A lone aspartate, the only loop residue in an otherwise helical site, sat among alanines and charged side chains on the target, small ribosomal subunit protein bS20 from Campylobacterota.

Target sequence: MANHKSAEKRARQTVKKTERNRFYRTRLKNISRAVRQAVEANDKEAASAAFKVANQDIHSFVSRGFLKKQTASRRVSRLAKLVNSMDKAE

Starting minibinder, 93 residues: SPEDEERNREAERELRAMIRAARRGRLSAGELLIFALSLILIVEAGPITDEVKRLARELADLIERGARRHPDRRLAEAVLEAIRVVRRRIARQ

Predicted complex (target, then binder):
Amino acid sequence: MANHKSAEKRARQTVKKTERNRFYRTRLKNISRAVRQAVEANDKEAASAAFKVANQDIHSFVSRGFLKKQTASRRVSRLAKLVNSMDKAE
Amino acid sequence: SPEDEERNREAERELRAMIRAARRGRLSAGELLIFALSLILIVEAGPITDEVKRLARELADLIERGARRHPDRRLAEAVLEAIRVVRRRIARQ
Repeated sequence: MANHKSAEKRARQTVKKTERNRFYRTRLKNISRAVRQAVEANDKEAASAAFKVANQDIHSFVSRGFLKKQTASRRVSRLAKLVNSMDKAE
Repeated sequence: SPEDEERNREAERELRAMIRAARRGRLSAGELLIFALSLILIVEAGPITDEVKRLARELADLIERGARRHPDRRLAEAVLEAIRVVRRRIARQ
């Protein structure tokens, strides 16, 4: 009897965590798309602005425990490198 | 073109939904960031109609108001810069 109730609580917590993780993965995907699309459009101001918003959003993911610090750093670095490549030919 | 028309119809639907959400109450940190990114996506995707421009300006105004009163100043600065860029992009079209 007690094990049955504990198993039900654990199952509900697992479902809630899974849905939350999917939400943040979708958000990360949209962040990357916004930056990449502005770069592809050769719109430097939009790409820089999108990156600054992305950096803030990714930082919030780390502080809330949805993303590990090293993973966040790698993602931010890749986005920064993409935006900086627009300046390289100059 | 048919692709531009479909994209702009979808943008109108998305903008109206975000405007409704913004008018229901104070925008959260997450809403400010996602709505600002959504605006950038819309104005950078290609040619936009006058109706999409009108809706995008309306949403930009709502986001700006929310960002100005938001206590996290780094978040607010990032959002306000995004809105400035969005407005410039609209004006260039």

All structures and binding outcomes here were computed, with no affinity measurements behind them.

The starting binder used helices 2 and 4. From helix 2, Leu37 lay against target Ile31, Ala34, Ala50 and Val53, with binder Leu33, Ile40 and Leu41 packing nearby. Helix 4 added nonpolar contacts and salt bridges to target Lys52 and Glu45. Every substitution was made in the best binder so far, called the parent.

## Trial 1: position 85

Val85 to Arg was predicted to be very harmful. In the parent, this helix 4 valine rested on target Glu45, Ala46 and Ala49, whereas the variant could not be placed reliably. Although arginine could in principle pair with the glutamate, the small alanines probably favored a compact nonpolar neighbor.

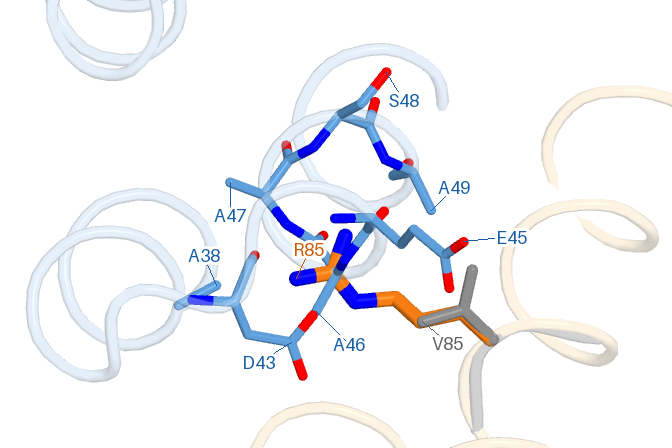
Val85 to Arg on the parent's pose near target Glu45, Ala46 and Ala49, with the old side chain gray, the new one orange and target residues blue. These views use one predicted model apiece and draw its polar contacts as dashes; the description keeps to bonds found in a majority of the models.

## Trial 2: positions 44 and 82

With Glu44 to Lys and Ala82 to Leu, predicted affinity was far lower. Binder Glu44, on helix 2, had touched target Asp43 and Ala46, while Ala82 on helix 4 only grazed target Ala49 and Val53. Lysine should have relieved the repulsion between the acids, but no dependable complex emerged, and either larger side chain could have been responsible.

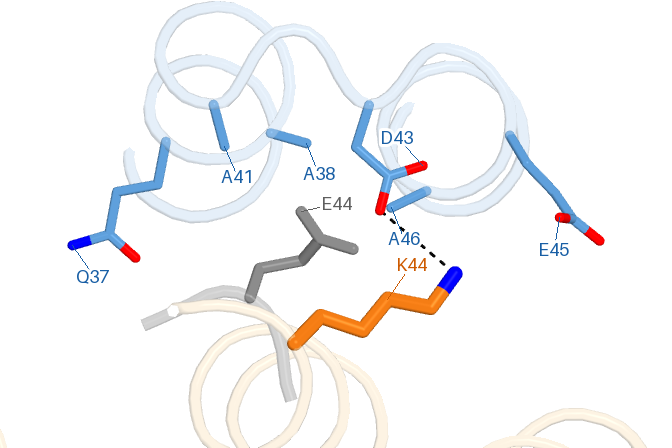
Glu44 to Lys near target Gln37, Asp43 and Ala46.

## Trial 3: position 88

Arg88 to His made the modelled interaction much weaker. The arginine had reached from helix 4 to form a salt bridge with target Glu45. Histidine, shorter and mostly neutral, probably could not replace it, though the variant's placement was too uncertain to show this.

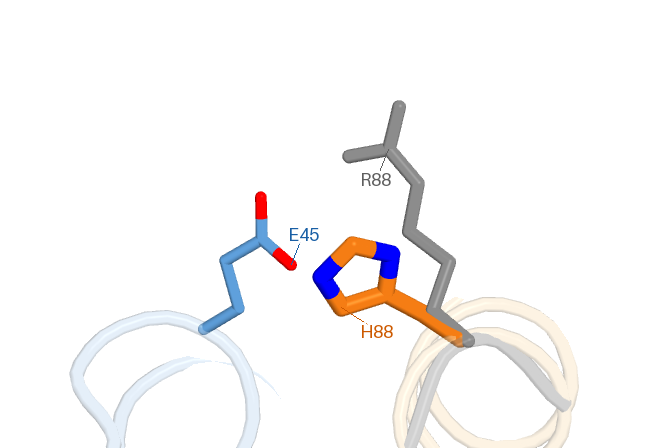
Arg88 to His on the parent's pose, beside target Glu45.

## Trial 4: position 89

The Arg89 to His variant was expected to be a much weaker binder. This helix 4 arginine had only brushed target Asp43, and the variant had no trustworthy bound arrangement. So faint a contact did not explain so large a loss.

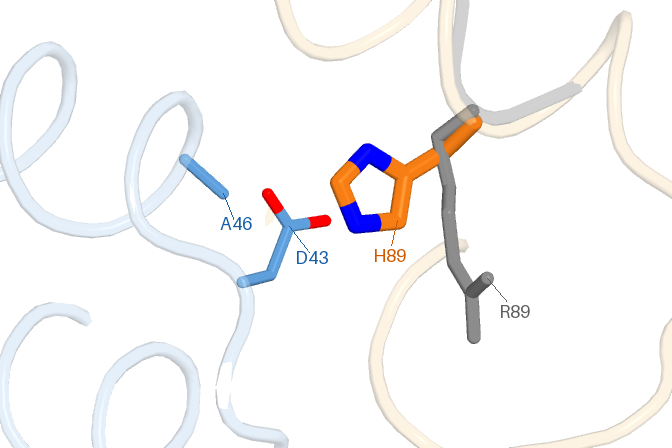
Arg89 to His on the parent's pose, near target Asp43 and Ala46.

## Trial 5: positions 45 and 78

Ala45 to His together with Ala78 to Trp lowered predicted affinity sharply. Binder Ala45, on helix 2, had scarcely met target Gln37, but Ala78 on helix 4 sat against target Lys52 and Val53. Tryptophan may have been too bulky there, although the substitutions were not separated and the complex was unresolved.

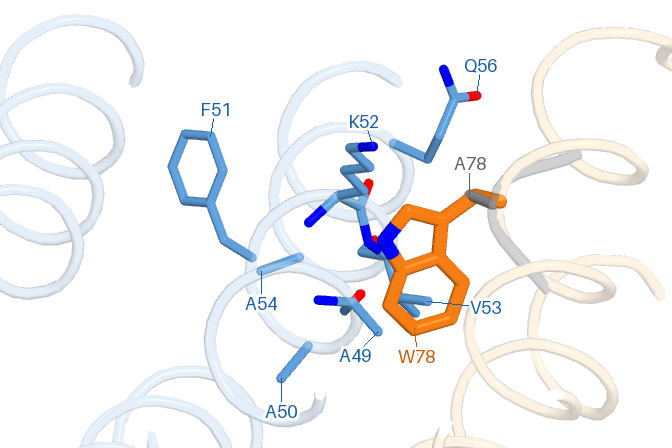
Ala78 to Trp on the parent's pose, near target Lys52 and Val53.

## Trial 6: positions 40 and 81

A binder carrying Ile40 to Phe and Glu81 to Ser was predicted to bind far more weakly. Its parent had packed Ile40 of helix 2 against target Ala50 and paired Glu81 of helix 4 with target Lys52. Crowding by the ring and loss of the salt bridge were both plausible causes, with no reliable structure to distinguish them.

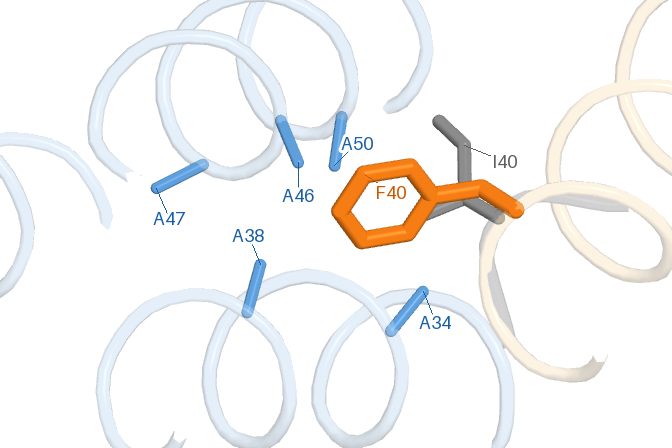
Ile40 to Phe on the parent's pose, near target Ala46 and Ala50.

## Trial 7: positions 44 and 75

Glu44 to Arg with Leu75 to Gln was predicted to be strongly harmful. Binder Glu44 had adjoined target Asp43, and Leu75 on helix 4 had lightly touched target Gln56. The new contacts could not be established. As in trial 2, a positive charge at position 44 came with a second substitution, leaving its own effect unknown.

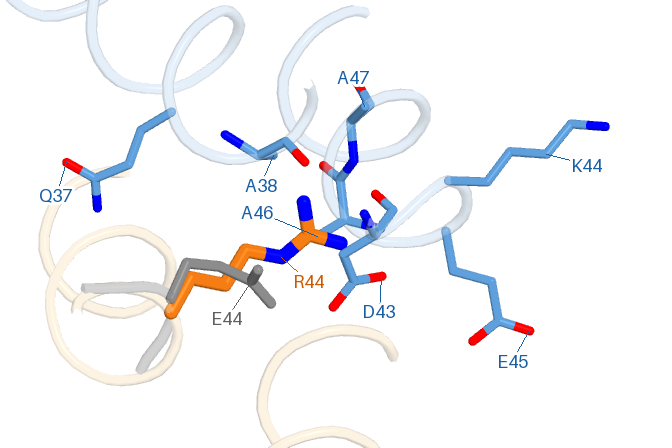
Glu44 to Arg on the parent's pose, near target Asp43 and Ala46.

## Trial 8: position 88

Predicted affinity was much lower after Arg88 to Tyr. The variant found no convincing position on the target. Tyrosine offered length and a hydroxyl but no charge, suggesting again that this parent depended on its salt bridge to target Glu45.

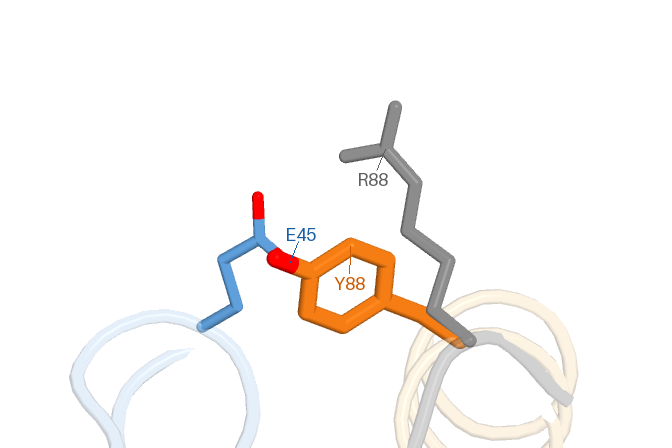
Arg88 to Tyr on the parent's pose, beside target Glu45.

## Trial 9: position 41

Leu41 to Phe greatly weakened the modelled interaction. The helix 2 leucine had lain against target Arg33, Ala34 and Gln37, with a backbone hydrogen bond to the glutamine. The variant's geometry was uncertain, but a rigid ring may have needed more room than this surface allowed.

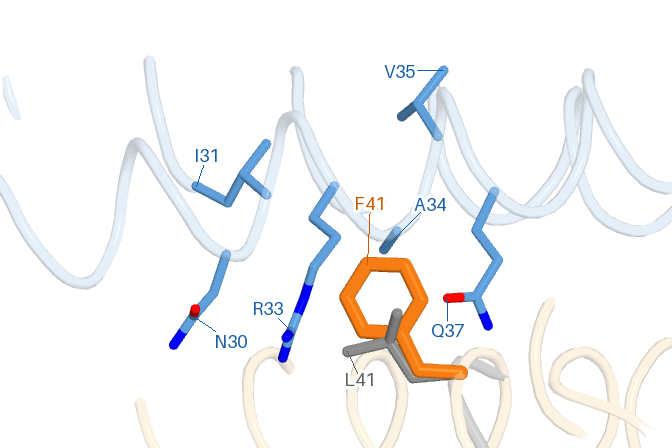
Leu41 to Phe on the parent's pose, near target Arg33, Ala34 and Gln37.

## Trial 10: positions 72 and 88

Combining Asp72 to Asn with Arg88 to Tyr was expected to give a far weaker binder. Binder Asp72, in a loop, had hardly reached target Gln56, and the variant could not be positioned with confidence. The tyrosine, unable to form a salt bridge with target Glu45, had already caused a large predicted loss alone, and the asparagine did not rescue it.

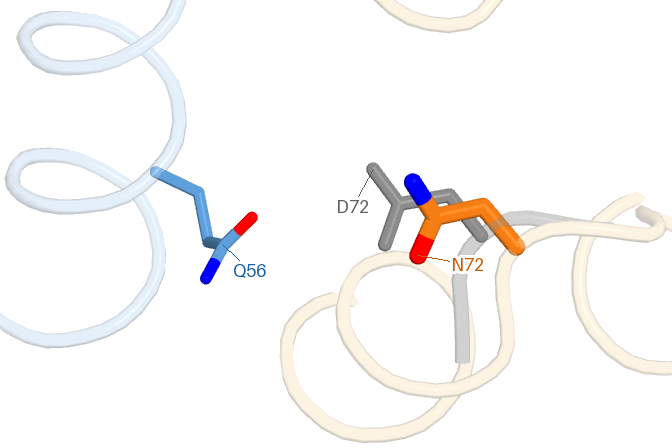
Asp72 to Asn on the parent's pose, beside target Gln56.

## Trial 11: positions 34 and 44

With Ile34 to Asp and Glu44 to Val, both on helix 2, the binder was predicted to bind much more tightly. Glu44 had held its negative charge close to target Asp43, whereas the valine packed on target Gln37 and Ala38. Binder Asp34 kept the isoleucine's contact with target Arg27, now offering a complementary charge, though it also came near target Asp57. Binder Ile40 gained packing on target Ala49.

Trading repulsion for nonpolar contact was a plausible explanation, but neither substitution was tested alone. Both were carried forward in the new parent.

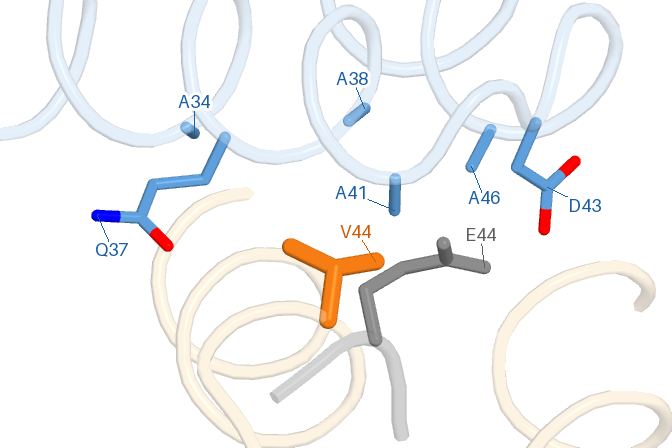
Glu44 to Val near target Gln37, Ala38 and Asp43.

## Trial 12: position 41

Leu41 to Ala was predicted to be helpful. Alanine still touched target Arg33 and Ala34, and a backbone hydrogen bond to target Gln37 replaced the leucine's packing there. Elsewhere, binder Glu14 gained a salt bridge to target Arg33, and binder Asp34 gained hydrogen bonds to target Asn30. Taken with the phenylalanine result, this suggested that a small side chain let neighboring polar groups settle against the target. This variant became the parent.

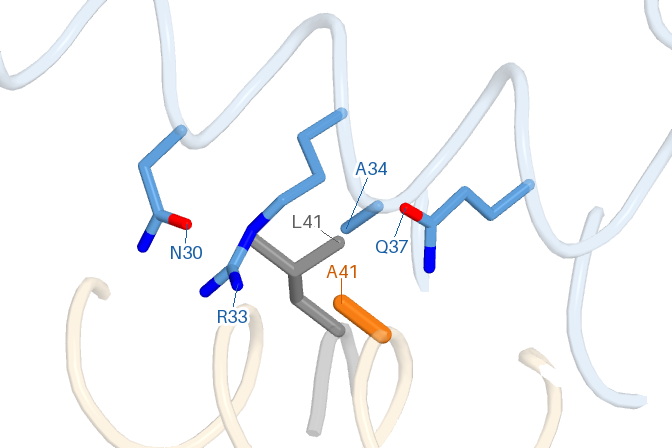
Leu41 to Ala near target Asn30, Arg33, Ala34 and Gln37.

## Trial 13: position 89

Arg89 to His was predicted to be harmless in this parent, with no gain to carry forward. The arginine had by now formed a salt bridge with target Asp43, which histidine only skimmed. The contrast with trial 4 suggested that the revised interface could better absorb the change, perhaps because binder Arg92 also paired with that aspartate.

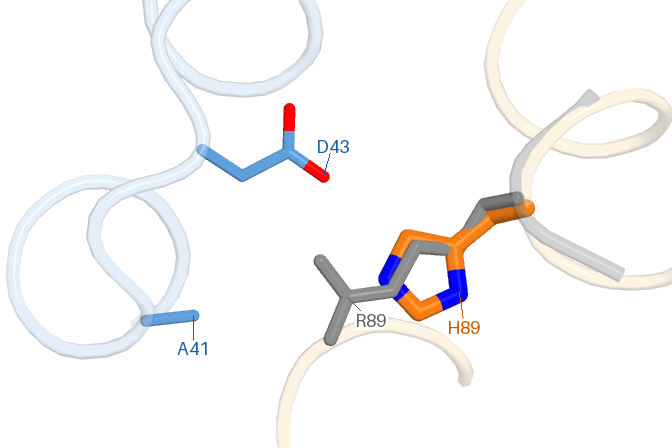
Arg89 to His near target Ala41 and Asp43.

## Trial 14: position 14

After Glu14 to Asp, on helix 1, the modelled interaction got weaker. The charge was conserved, but the salt bridge to target Arg33 vanished, presumably because aspartate fell short. Binder Asp34 and Ser38 also lost their hydrogen bonds to target Asn30, and Asp34 came near the like charge of target Asp57. New backbone hydrogen bonds from binder Arg74 and Leu75 to target Gln56 did not compensate.

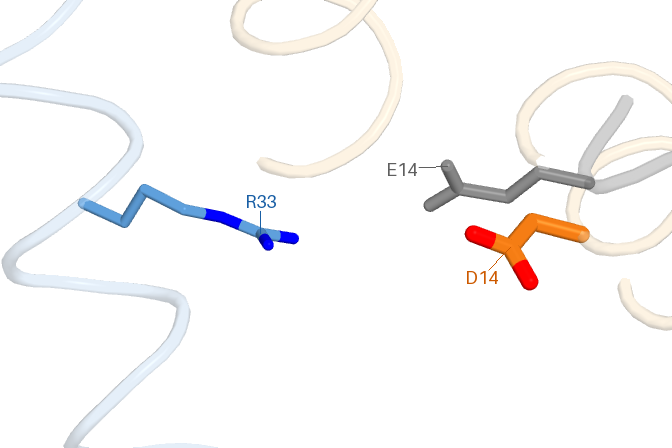
Glu14 to Asp beside target Arg33.

## Trial 15: position 34

Asp34 to Glu lowered predicted affinity. Glutamate retained the parent's packing and salt bridge with target Arg27 but lost the hydrogen bonds to target Asn30. Binder Ser38 let go of target Asn30 and Arg33, and binder Glu14 lost its salt bridge. The extra methylene apparently disturbed a polar network that suited the shorter acid.

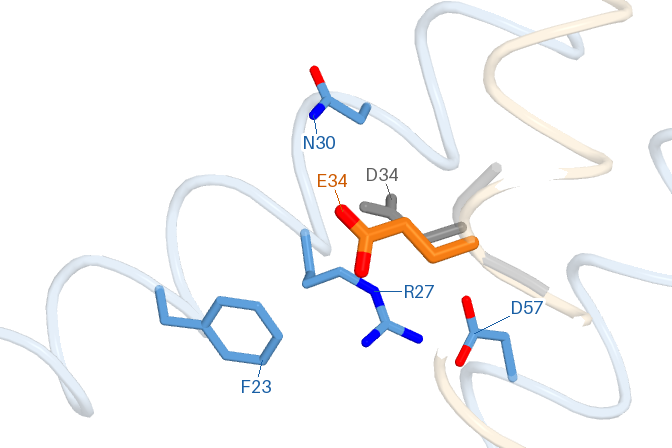
Asp34 to Glu near target Arg27, Asn30 and Asp57.

## Trial 16: positions 38 and 85

Ser38 to Arg plus Val85 to Asp was expected to yield a much weaker binder. The helix 2 serine had hydrogen-bonded to target Asn30 and Arg33, and the valine had packed beside target Glu45. No credible complex was obtained. Each substitution could have brought like charges together, so neither could be singled out.

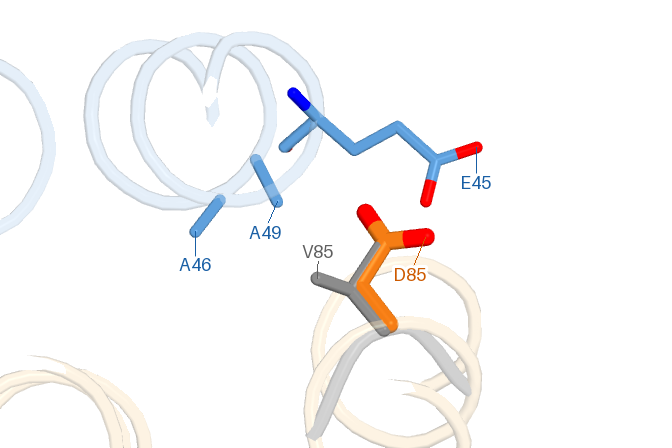
Val85 to Asp on the parent's pose, near target Glu45, Ala46 and Ala49.

## Trial 17: positions 85 and 92

The pair Val85 to Glu and Arg92 to Leu was predicted to be harmful. Glutamate still packed on target Glu45, Ala46 and Ala49, but put an acid against an acidic and nonpolar patch. Leucine, further along helix 4, gave up the salt bridge to target Asp43, although binder Arg88 gained one there. Binder Asp34 also lost its hold on target Arg27. Either substitution might have driven the decline.

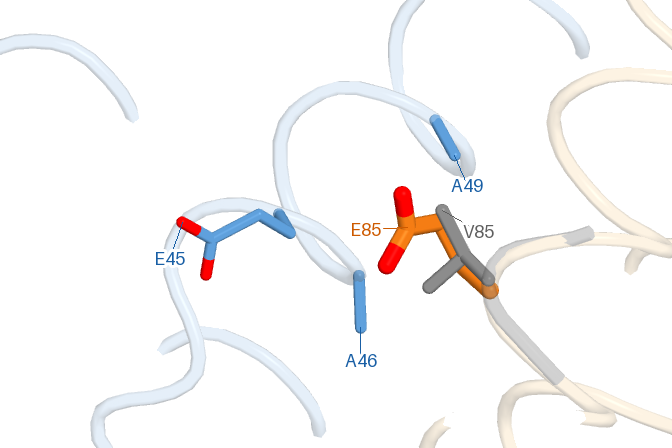
Val85 to Glu near target Glu45, Ala46 and Ala49.

## Trial 18: positions 37 and 41

With Leu37 to Pro and Ala41 to Arg, the design was predicted to bind more weakly. The leucine had spanned target Ile31, Ala34, Ala50 and Val53, whereas proline reached only the valine and may have strained helix 2. Binder Arg41 hydrogen-bonded to target Asn30 but lay close to positively charged target Arg33, which lost its bonds to binder Glu14 and Ser38. Thinner packing and repulsion could both have contributed.

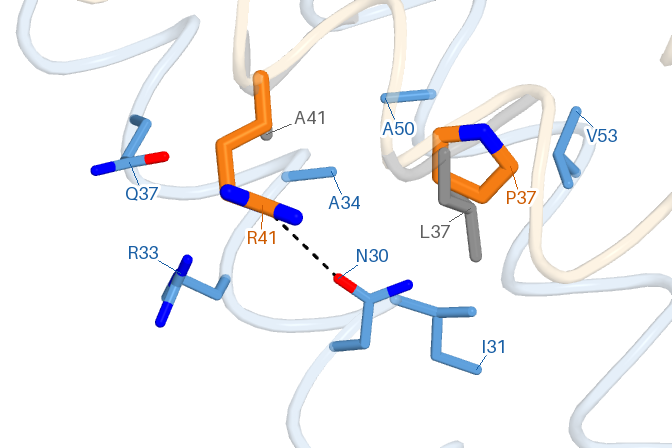
Leu37 to Pro and Ala41 to Arg near target Asn30, Arg33, Ala34 and Val53.

## Trial 19: positions 33 and 88

Leu33 to His with Arg88 to Asn left predicted affinity about unchanged, and the parent was retained. On helix 2, histidine kept the leucine's packing on target Val53, Gln56 and Asp57 and added hydrogen bonds to the latter two. Asparagine lost the salt bridge to target Glu45, but binder Arg84 and Arg89 took up that partner, possibly explaining why replacing Arg88 was tolerated here. Some helix 4 packing was lost as well, so gains and losses may have cancelled.

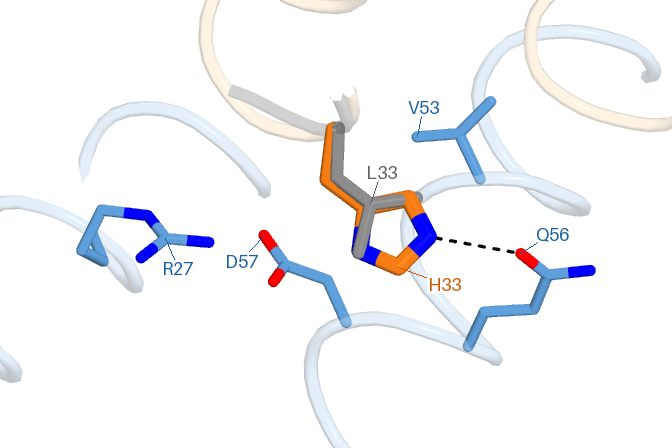
Leu33 to His near target Val53, Gln56 and Asp57.

## The resulting design and the target's preferences

The best design was that of trial 12, carrying Ile34 to Asp, Leu41 to Ala and Glu44 to Val. It was predicted to bind far more tightly than the start, with a confidently modelled interface.

Final sequence: SPEDEERNREAERELRAMIRAARRGRLSAGELLDFALSLIAIVVAGPITDEVKRLARELADLIERGARRHPDRRLAEAVLEAIRVVRRRIARQ

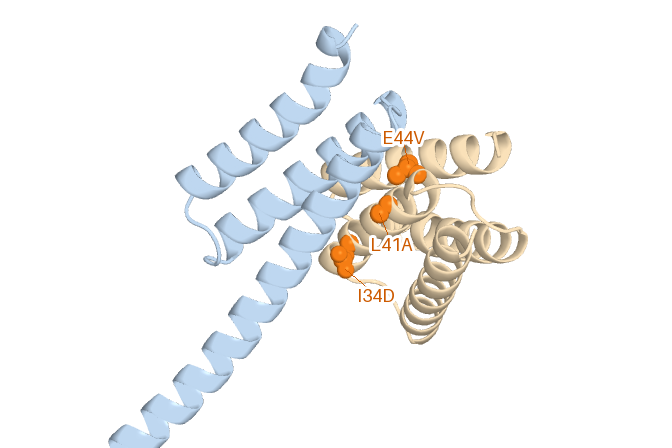
The final complex, with the target pale blue, the binder pale orange and side chains that differ from the start as orange spheres.

The predictions favored aliphatic side chains against the target's alanine-rich surface. Binder Leu37, Ile40, Ala78 and Val85 supplied this packing, joined by a small alanine at position 41 and an uncharged valine at 44.

Around them, the favored polar residues matched the target in reach as well as charge: a long Glu14 for target Arg33, a short Asp34 for target Arg27 and Asn30, and a small Ser38 for target Asn30 and Arg33. On helix 4, binder Glu81 met target Lys52, while Arg88, Arg89 and Arg92 served target Glu45 and Asp43 with some apparent redundancy.

The predictions disfavored a ring at binder position 41, a charge at 85, and a change of acid length at 14 or 34. On the less certain evidence of paired substitutions, they also argued against proline at 37, arginine at 38 or 41, long basic residues at 44, and aromatic bulk at 40 or 78.